# Mutating a nanobody against a Sulfuricurvum nucleotidyltransferase family protein

The target, a nucleotidyltransferase family protein from Sulfuricurvum sp.: MVATNDILVKLRELKPLLAERYALTRIGLFGSFARNEASESSDIDVVVEMEGKFRSYLEVQDLLEQSLSHKIDLIRLHDHMRPRFKNRILQEALYV

The starting binder, a nanobody (VHH): EVQLVESGGGLVQAGGSLRLSCVASGITLSDSINAWYRQPPGNERDWVATIVNSLTAYADSVKGRFTVSRDNAKNTLYLQMNSLEPEDTATYYCWDFKQNIWGQGTLVTVSS

Predicted structure:
């Protein structure tokens, strides 16, 4: 099972590419991996602030899934999210 | 064992060129994202360039002068550095996303 800190280091080193190609400004880990409660079957929950193009969202998700060899649950933060859900993500996220 | 080994660094005059190599063993580079970083003396490590499949991206400070490429048959990552400037002086590291490993680095010194 991949460790939370290992994921964070990988996301930090990937951030420059994502910033250059997808206008990414923030990326973080949340959910069970951020709480250090993940199991072998847990998805890796990733939160991003980036351009809102659906193609870009899919490309980032595919890139992360292929590169981590793990299912990624990718959430793009935006102003129209349900407030409780957004606040929960913002409180839990470990940003790099 | 998984390992990345950089080579090709050295002393070069401003305006010159160098080609850095990073040979991978124990992993297949074409299955991953690979990058070059550099650490100038007394400074933090800075991103230089990334390659994933056929896509490349570069830091603004090296665009047009540096080219990252990958030879899948040799399992080797390259950085072609042209029009070198003294500010390019640094230890250059290759990185593999999938294994989250770094090489030992190769020193590039650009003299004026």
């Amino acid at each position: 099972m991949v460790a939370t800190n290992d994921i964070l280091v990988k996301l930090r080193e990937l951030k420059p590419l994502l910033a250059e190609r997808y206008a990414l400004t923030r990326i973080g880990l949340f959910g069970s991996f951020a709480r250090n409660e993940a199991s072998e079957s847990s998805d890796i929950d990733v939160v991003v602030e980036m351009e809102g193009k659906f193609r870009s969202y899919l490309e980032v998700q595919d890139l992360l899934e292929q590169s981590l060899s793990h299912k990624i649950d990718l959430i793009r933060l935006h102003d129209h999210m349900r407030p409780r859900f957004k606040n929960r993500i913002l409180q839990e996220a470990l940003y790099v | 064992e998984v390992q990345l080994v950089e080579s090709g660094g050295g002393l070069v005059q401003a305006g010159g060129s160098l080609r850095l190599s990073c040979v991978a063993s124990g992993i297949t580079l074409s299955d991953s994202i690979n990058a070059w970083y550099r650490q100038p003396p007394g400074n933090e490590r800075d991103w230089v360039a990334t390659i994933v499949n056929s896509l490349t991206a570069y830091a603004d400070s090296v665009k047009g002068r540096f080219t990252v490429s990958r030879d899948n048959a040799k399992n080797t990552l390259y950085l072609q550095m042209n029009s070198l400037e003294p500010e390019d002086t640094a230890t250059y590291y290759c990185w593999d996303f999938k294994q989250n490993i770094w090489g030992q680095g190769t020193l590039v010194t650009v003299s004026s």

The site lay on two helical stretches of the target, Asp6 to Tyr22 and Asp62 to Ser67. It mixed hydrophobic residues (Val9, Leu14, Leu17, Leu63) with charged and polar ones (Lys10, Glu13, Glu20, Arg21, Gln66). Numbering runs sequentially along each chain and follows no antibody scheme.

Each round mutated the running best in its complementarity-determining regions (CDRs), so every mutation names a binder residue. All structures and changes in binding were predicted by computation, and none was checked by experiment.

## Round 1: Ile33Glu

Ile33 sat in CDR1, and its partners were unknown because the starting binder could not be placed reliably on the target. Weaker binding was computed for Ile33Glu, and the mutation was dropped. The variant's placement was also uncertain, so no contact explained the cost of exchanging a hydrocarbon side chain for an acid.

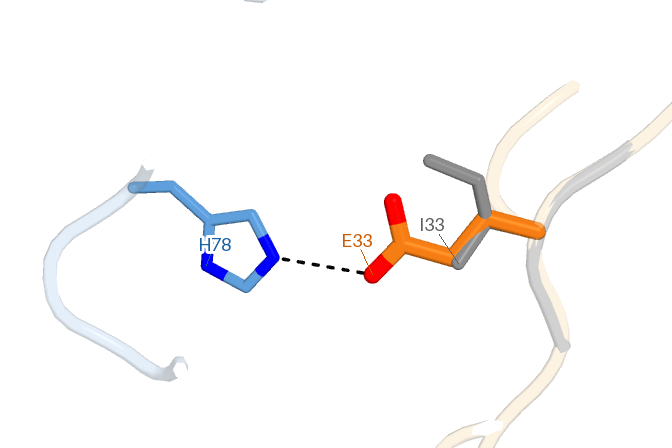
Ile33Glu near target His78, with the old binder laid onto the new pose, the old side chain in gray, the new one in orange and the target in blue. These views use one predicted model apiece and draw its polar contacts as dashes; the text counts only contacts that most of the models share.

## Round 2: Ala57Trp

Ala57, in CDR2, likewise had no assignable partner. Ala57Trp, which replaced a methyl group with a bulky aromatic side chain, was a predicted regression from the running best. The complex remained ill defined and offered no structural reason.

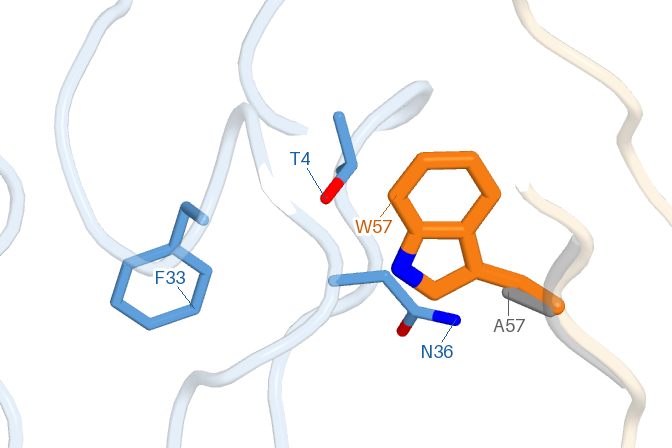
Ala57Trp with target Thr4, Phe33 and Asn36, the old binder overlaid on the new pose.

## Round 3: Tyr58Ile

Tyr58Ile exchanged a CDR2 aromatic ring, whose contacts were unknown, for a branched aliphatic chain. With this mutation present, the binder's hold was expected to loosen. Again there was no trustworthy pose to interpret, and the starting design remained the running best.

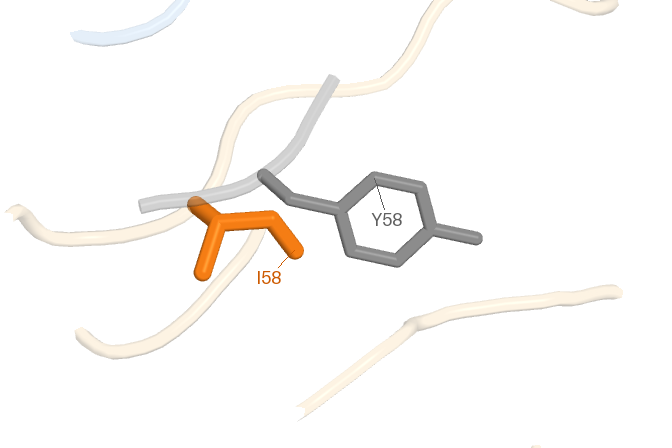
Tyr58Ile, with no target residue near enough to draw.

## Round 4: Asn100Met

Asn100 was a short, polar CDR3 residue with no established contacts. Asn100Met improved predicted binding and was carried forward.

The binder now took a definite pose, with Met100 resting against target Asp6, Val9 and Lys10. Methionine is flexible and nonpolar, so it could probably cover the valine and the hydrocarbon stem of the lysine, a surface that offers little to an amide. Even a patch flanked by charges can suit a hydrophobic partner.

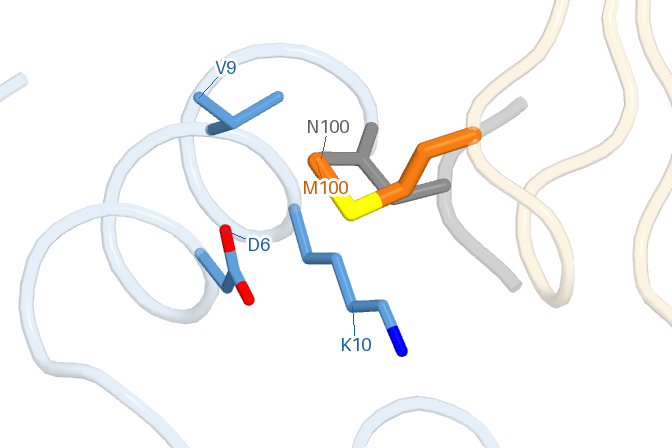
Asn100Met with target Asp6, Val9 and Lys10.

## Round 5: Val52Thr

Val52, in CDR2, lay against target Leu63. Tighter binding was computed for Val52Thr, which joined the running best. Thr52 touched the same leucine, so the contacts did not explain the gain. Threonine keeps valine's branched shape while trading a methyl for a hydroxyl, which may have suited a partly exposed position.

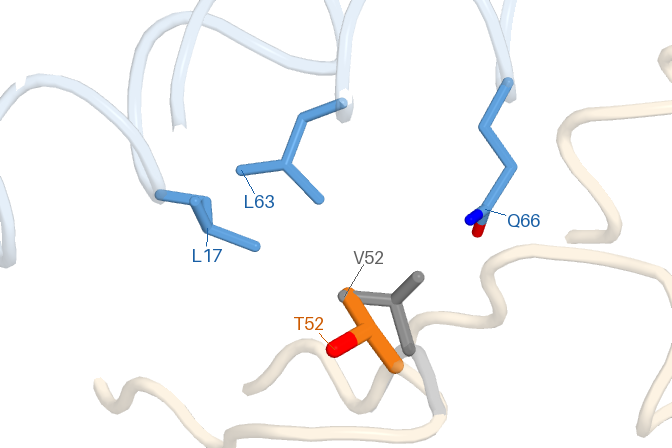
Val52Thr with target Leu17, Leu63 and Gln66.

## Round 6: Tyr58Asn

In the posed binder, Tyr58 only grazed target Glu20. Tyr58Asn brought essentially no predicted change from the running best and was not kept. Asn58 brushed the same glutamate, suggesting that the ring had contributed little in this pose.

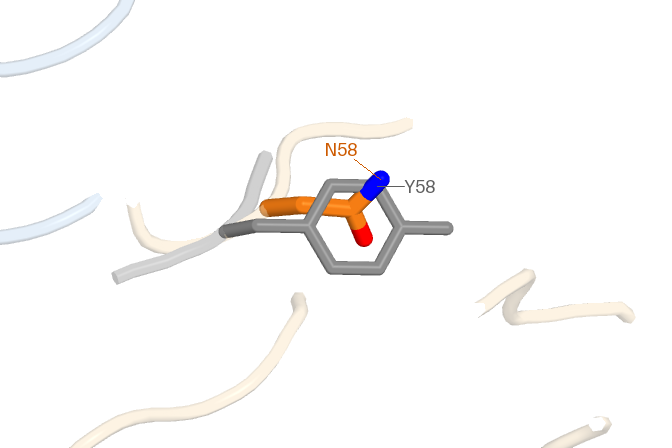
Tyr58Asn, with no target residue within drawing distance.

## Round 7: Met100Asn

Met100 covered target Asp6, Val9 and Lys10, and Met100Asn restored the original residue. With asparagine back, the modelled hold loosened greatly, so methionine stayed.

The binder lost its defined placement even though it still carried Thr52. This reversal supported the inference from round 4 that nonpolar packing at position 100 helped anchor the complex.

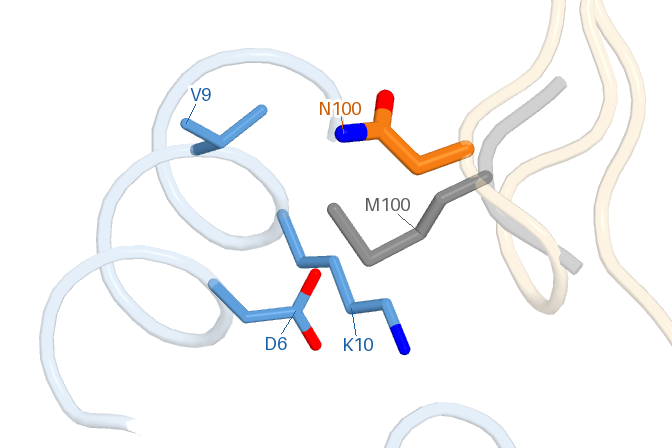
Met100Asn with target Asp6, Val9 and Lys10.

## Round 8: Ile33Val

Ile33 in CDR1 leaned on target Ser67. Ile33Val, which shortened the side chain by one carbon, improved predicted binding by a large margin and was carried forward.

Val33 met both Gln66 and Ser67 of the target. Elsewhere, binder Asp60 came against target Glu20, binder Ala57 and Lys63 stopped packing against that glutamate, and binder Leu55 left target Leu17. The smaller side chain probably let the whole binding face settle differently while keeping position 33 nonpolar, which glutamate had not done.

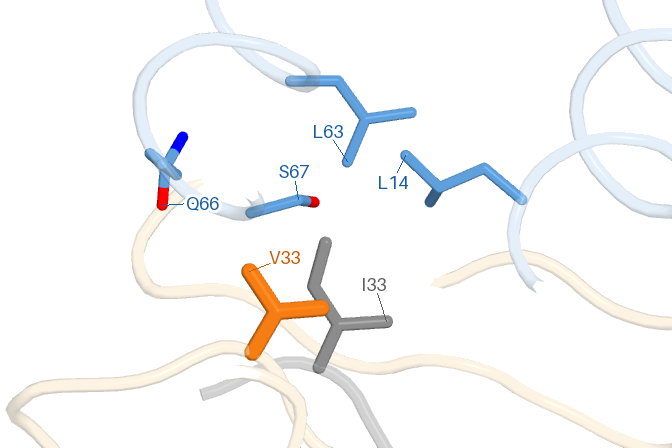
Ile33Val with target Leu14, Leu63, Gln66 and Ser67.

## Round 9: Thr52Tyr + Ser54Tyr

In CDR2, Thr52 now only skimmed target Leu63 and Gln66, while Ser54 hydrogen-bonded to that glutamine. Much weaker binding was computed for Thr52Tyr + Ser54Tyr, and the pair was discarded.

The variant had no dependable pose. Large rings may have crowded a loop that lay close to the target, but neither mutation was tested alone, so neither could be singled out.

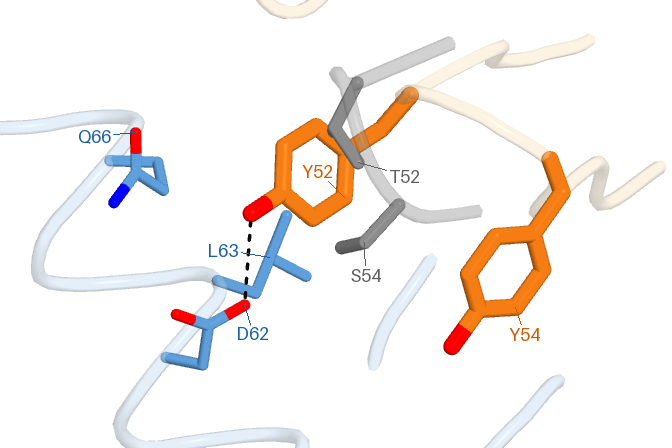
Thr52Tyr + Ser54Tyr with target Asp62, Leu63 and Gln66.

## Round 10: Phe97Leu

Phe97, in CDR3, nestled among target Lys10, Glu13, Leu14 and Ser67 and made a backbone hydrogen bond to the lysine. Phe97Leu was a large predicted regression from the running best.

Leu97 still touched target Lys10, Leu14 and Ser67 but lost the glutamate contact and the hydrogen bond. The pose shifted, separating binder Val33 from target Gln66 and Ser67 and breaking the bond from binder Tyr37 to the backbone of target Glu13. Hydrophobicity alone was apparently insufficient without the reach and flat shape of the ring.

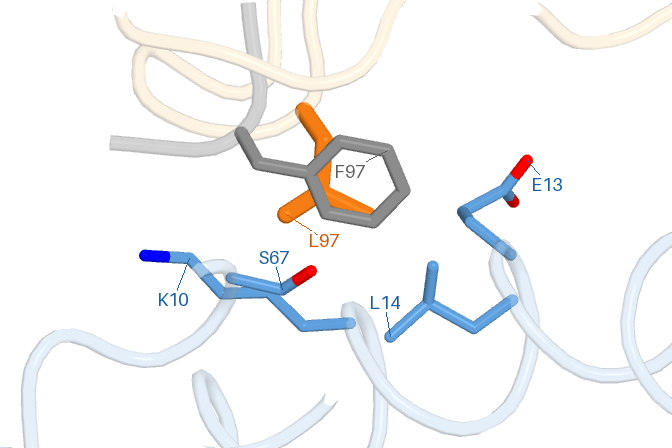
Phe97Leu with target Lys10, Glu13, Leu14 and Ser67.

## Round 11: Phe97Tyr

Phe97Tyr added a hydroxyl to the ring that sat among target Lys10, Glu13, Leu14 and Ser67. With tyrosine present, the hold was predicted to loosen sharply, and phenylalanine was retained.

The binder could no longer be positioned with confidence. The pocket may have lacked room for the hydroxyl, or a hydrogen-bonding partner to repay its removal from water.

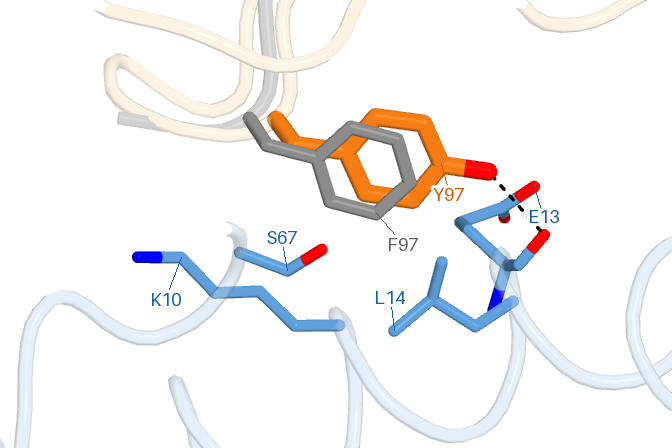
Phe97Tyr with target Lys10, Glu13, Leu14 and Ser67.

## Round 12: Thr50Tyr + Tyr58Asn

In CDR2, Thr50 rested on target Leu17 and Tyr58 scarcely reached target Glu20. Thr50Tyr + Tyr58Asn worsened predicted binding and was set aside.

Tyr50 contacted target Leu17 and Leu63 and hydrogen-bonded to target Tyr22, while Asn58 brushed target Arg21. Binder Val33, Trp47 and Thr52 gained contacts with target Leu63, Arg21 and Asp62, respectively. However, binder Tyr37 lost its hydrogen bonds to target Glu13, and binder Trp47 left target Pro16.

The new contacts apparently did not repay the disturbance. Since Tyr58Asn had been neutral in an earlier background, bulk at position 50 was the likelier cause, though it was not tested separately.

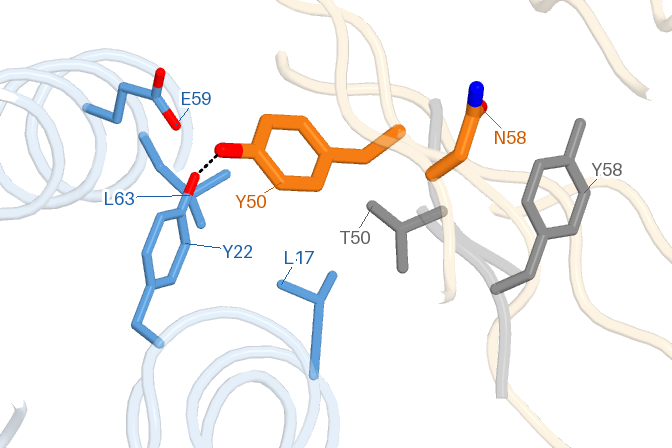
Thr50Tyr + Tyr58Asn with target Leu17, Tyr22, Glu59 and Leu63.

## Round 13: Ser54Arg

Ser54 in CDR2 formed a hydrogen bond with target Gln66. Weaker binding was computed for Ser54Arg, so serine stayed.

Arg54 exchanged that bond for a salt bridge to target Asp62, and binder Lys63 paired with target Glu20. Surface salt bridges often yield little, because the charges must shed water and long side chains lose freedom. Here they may not have made up for the serine's bond.

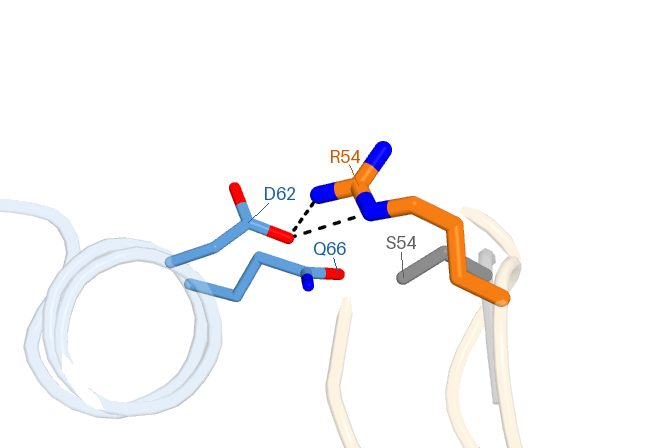
Ser54Arg with target Asp62 and Gln66.

## Round 14: Thr56Ser

Thr56, also in CDR2, made a backbone hydrogen bond to target Arg21. Thr56Ser was predicted to be about level with the running best and was not adopted.

Ser56 made only glancing contact with the arginine, while binder Lys63 gained a salt bridge to target Glu20. Either these changes offset each other or neither mattered much.

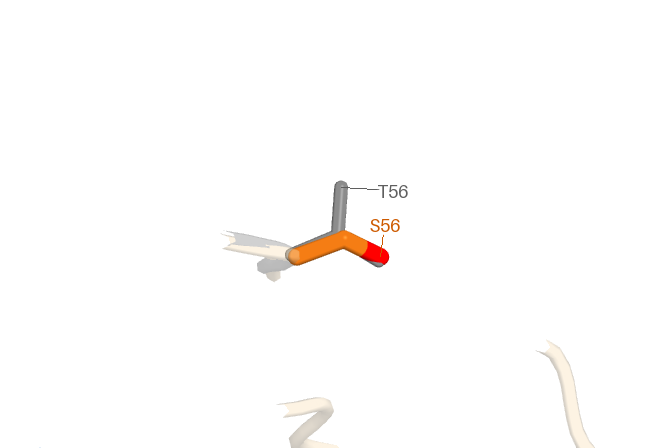
Thr56Ser, with no target residue close enough to show.

## Round 15: Asn53Lys + Ala57Leu

In CDR2, Asn53 lightly touched target Gln66 and Ala57 sat against target Leu17. With Asn53Lys + Ala57Leu present, the hold was predicted to tighten, and both mutations entered the running best.

Lys53 made a backbone hydrogen bond to target Gln66, and Leu57 kept the contact with target Leu17. Binder Ser54 gained a hydrogen bond to target Asp62, while those from binder Tyr37 to the target Glu13 side chain and from binder Thr56 to target Arg21 disappeared. Leucine may have covered the hydrophobic patch more fully, or the loop may have settled more favorably, but the mutations' contributions could not be separated.

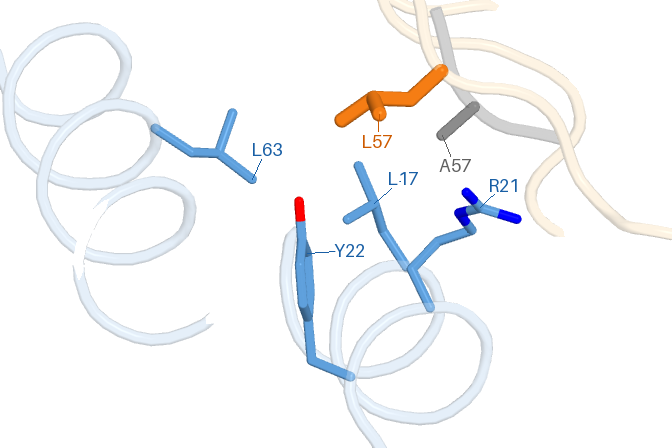
Ala57Leu with target Leu17, Arg21, Tyr22 and Leu63.

## Round 16: Ser54Arg + Tyr58His

Ser54 now hydrogen-bonded to target Asp62 and Gln66, while Tyr58 grazed target Arg21. Ser54Arg + Tyr58His left predicted binding about the same and was not carried forward.

Arg54 formed a salt bridge with target Asp62, and His58 stayed as peripheral as the tyrosine. One kind of polar contact seemed to have replaced another of similar worth.

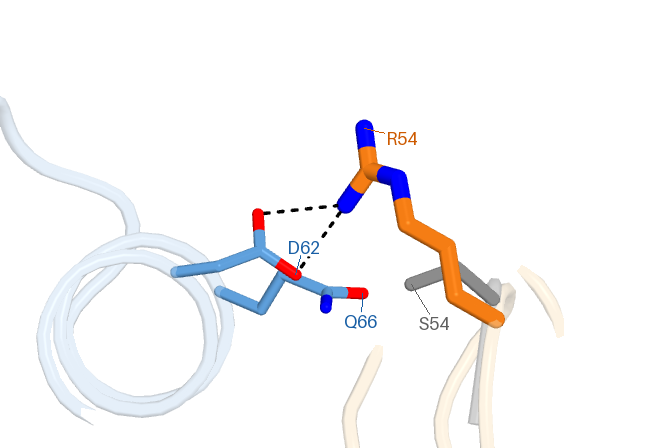
Ser54Arg beside target Asp62 and Gln66.

## Round 17: Phe97Lys

Phe97 still lay among target Lys10, Glu13, Leu14 and Ser67, with its backbone hydrogen bond intact. Far weaker binding was computed for Phe97Lys, and the running best stood.

No reliable pose remained. Lysine could in principle pair with target Glu13, but it probably filled the ring's space poorly and brought an unfavorable charge near target Leu14 and Lys10.

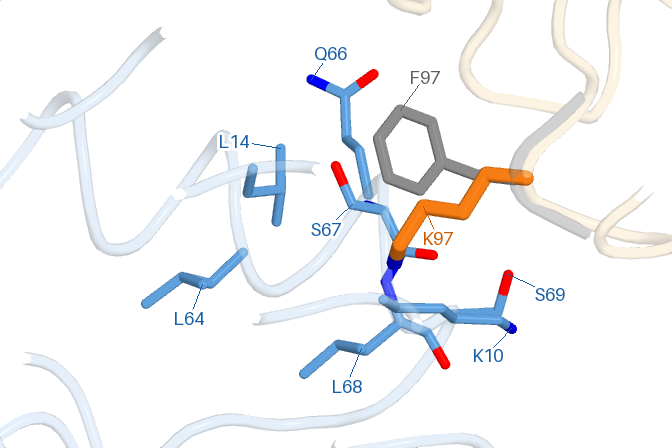
Phe97Lys laid onto the earlier design's pose, among target residues including Lys10, Leu14, Leu64 and Ser67.

## Round 18: Thr28Ile + Ser54Arg

Thr28, in CDR1, had no lasting contact with the target, whereas Ser54 bonded to target Asp62 and Gln66. Thr28Ile + Ser54Arg gave no appreciable predicted change from the running best, and neither mutation was kept.

Arg54 again paired with target Asp62. Ile28 found no consistent partner, so its added hydrophobic surface presumably went unused.

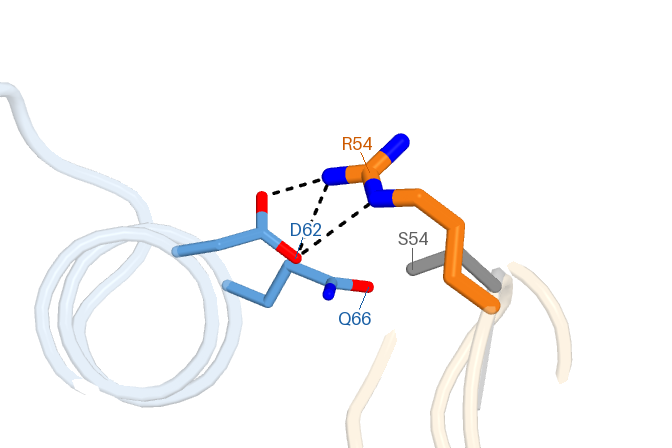
Ser54Arg shown with target Asp62 and Gln66.

## Round 19: Ser54Arg

Ser54, still hydrogen-bonded to target Asp62 and Gln66, was this time mutated alone. With Ser54Arg present, the modelled hold stayed about the same, and serine was retained.

Arg54 made a salt bridge to target Asp62 and lay against target Gln66, apparently an even trade. The same mutation had weakened predicted binding in round 13, so its effect seemed to depend on the surrounding loop.

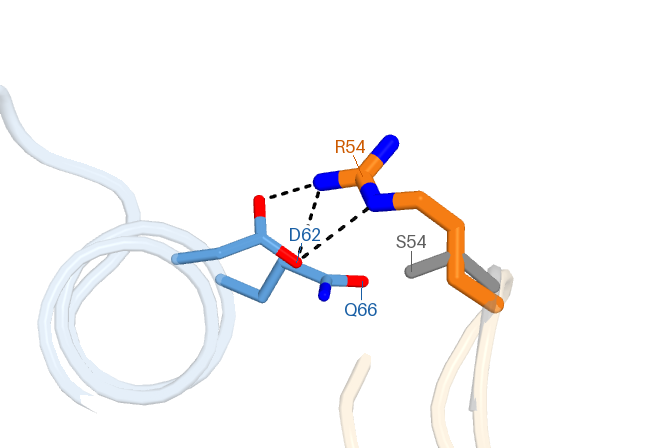
Ser54Arg near target Asp62 and Gln66.

## The overall best design

The best design carried Ile33Val + Val52Thr + Asn53Lys + Ala57Leu + Asn100Met. It was predicted to bind far better than the start, with a confidently modelled interface.

Its sequence: EVQLVESGGGLVQAGGSLRLSCVASGITLSDSVNAWYRQPPGNERDWVATITKSLTLYADSVKGRFTVSRDNAKNTLYLQMNSLEPEDTATYYCWDFKQMIWGQGTLVTVSS

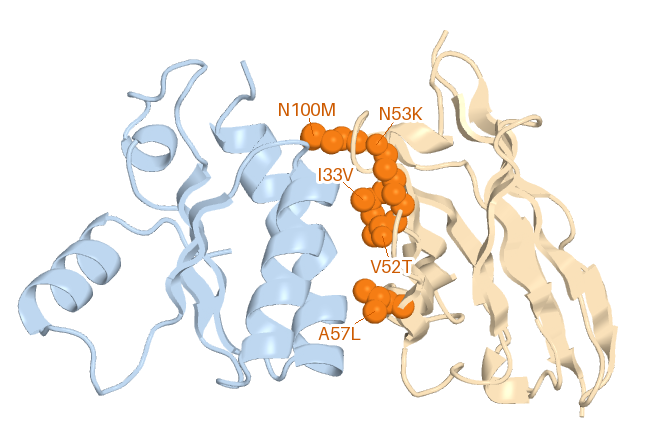
The whole final complex, with the target in pale blue, the binder in pale orange and the side chains that differ from the start as orange spheres.

## What this target wants from a binder

The predictions favored nonpolar anchors in CDR3. Binder Phe97 spanned the two helical stretches, from target Lys10, Glu13 and Leu14 to Ser67, and leucine, tyrosine and lysine all fell far short of it. At position 100, methionine was strongly preferred to asparagine over target Asp6, Val9 and Lys10.

Near target Asp62, Gln66 and Ser67, the predictions favored compact binder side chains: nonpolar Val33, Thr52 and hydrogen-bonding Ser54. Binder Lys53 and Leu57 were favored as a pair, with Leu57 and Thr50 covering target Leu17.

Several unmutated residues also carried the modelled interface, although their preferences went untested. Binder Tyr37, Trp95 and Trp102 surrounded target Glu13, which formed a salt bridge with binder Arg45, and binder Trp47 lay across target Leu17, Glu20 and Arg21. Binder Asp60 and Lys63 remained close to like charges on target Glu20 and Arg21, respectively.

The predictions argued against replacing binder Phe97, returning to Asn100, or using the combinations that put tyrosine at positions 50, 52 and 54. Ile33Glu, Ala57Trp and Tyr58Ile were also disfavored, though only in the starting background, where the pose was uncertain. An added salt bridge from position 54 brought no predicted gain, which suggested that a close fit mattered more here than extra charge pairs.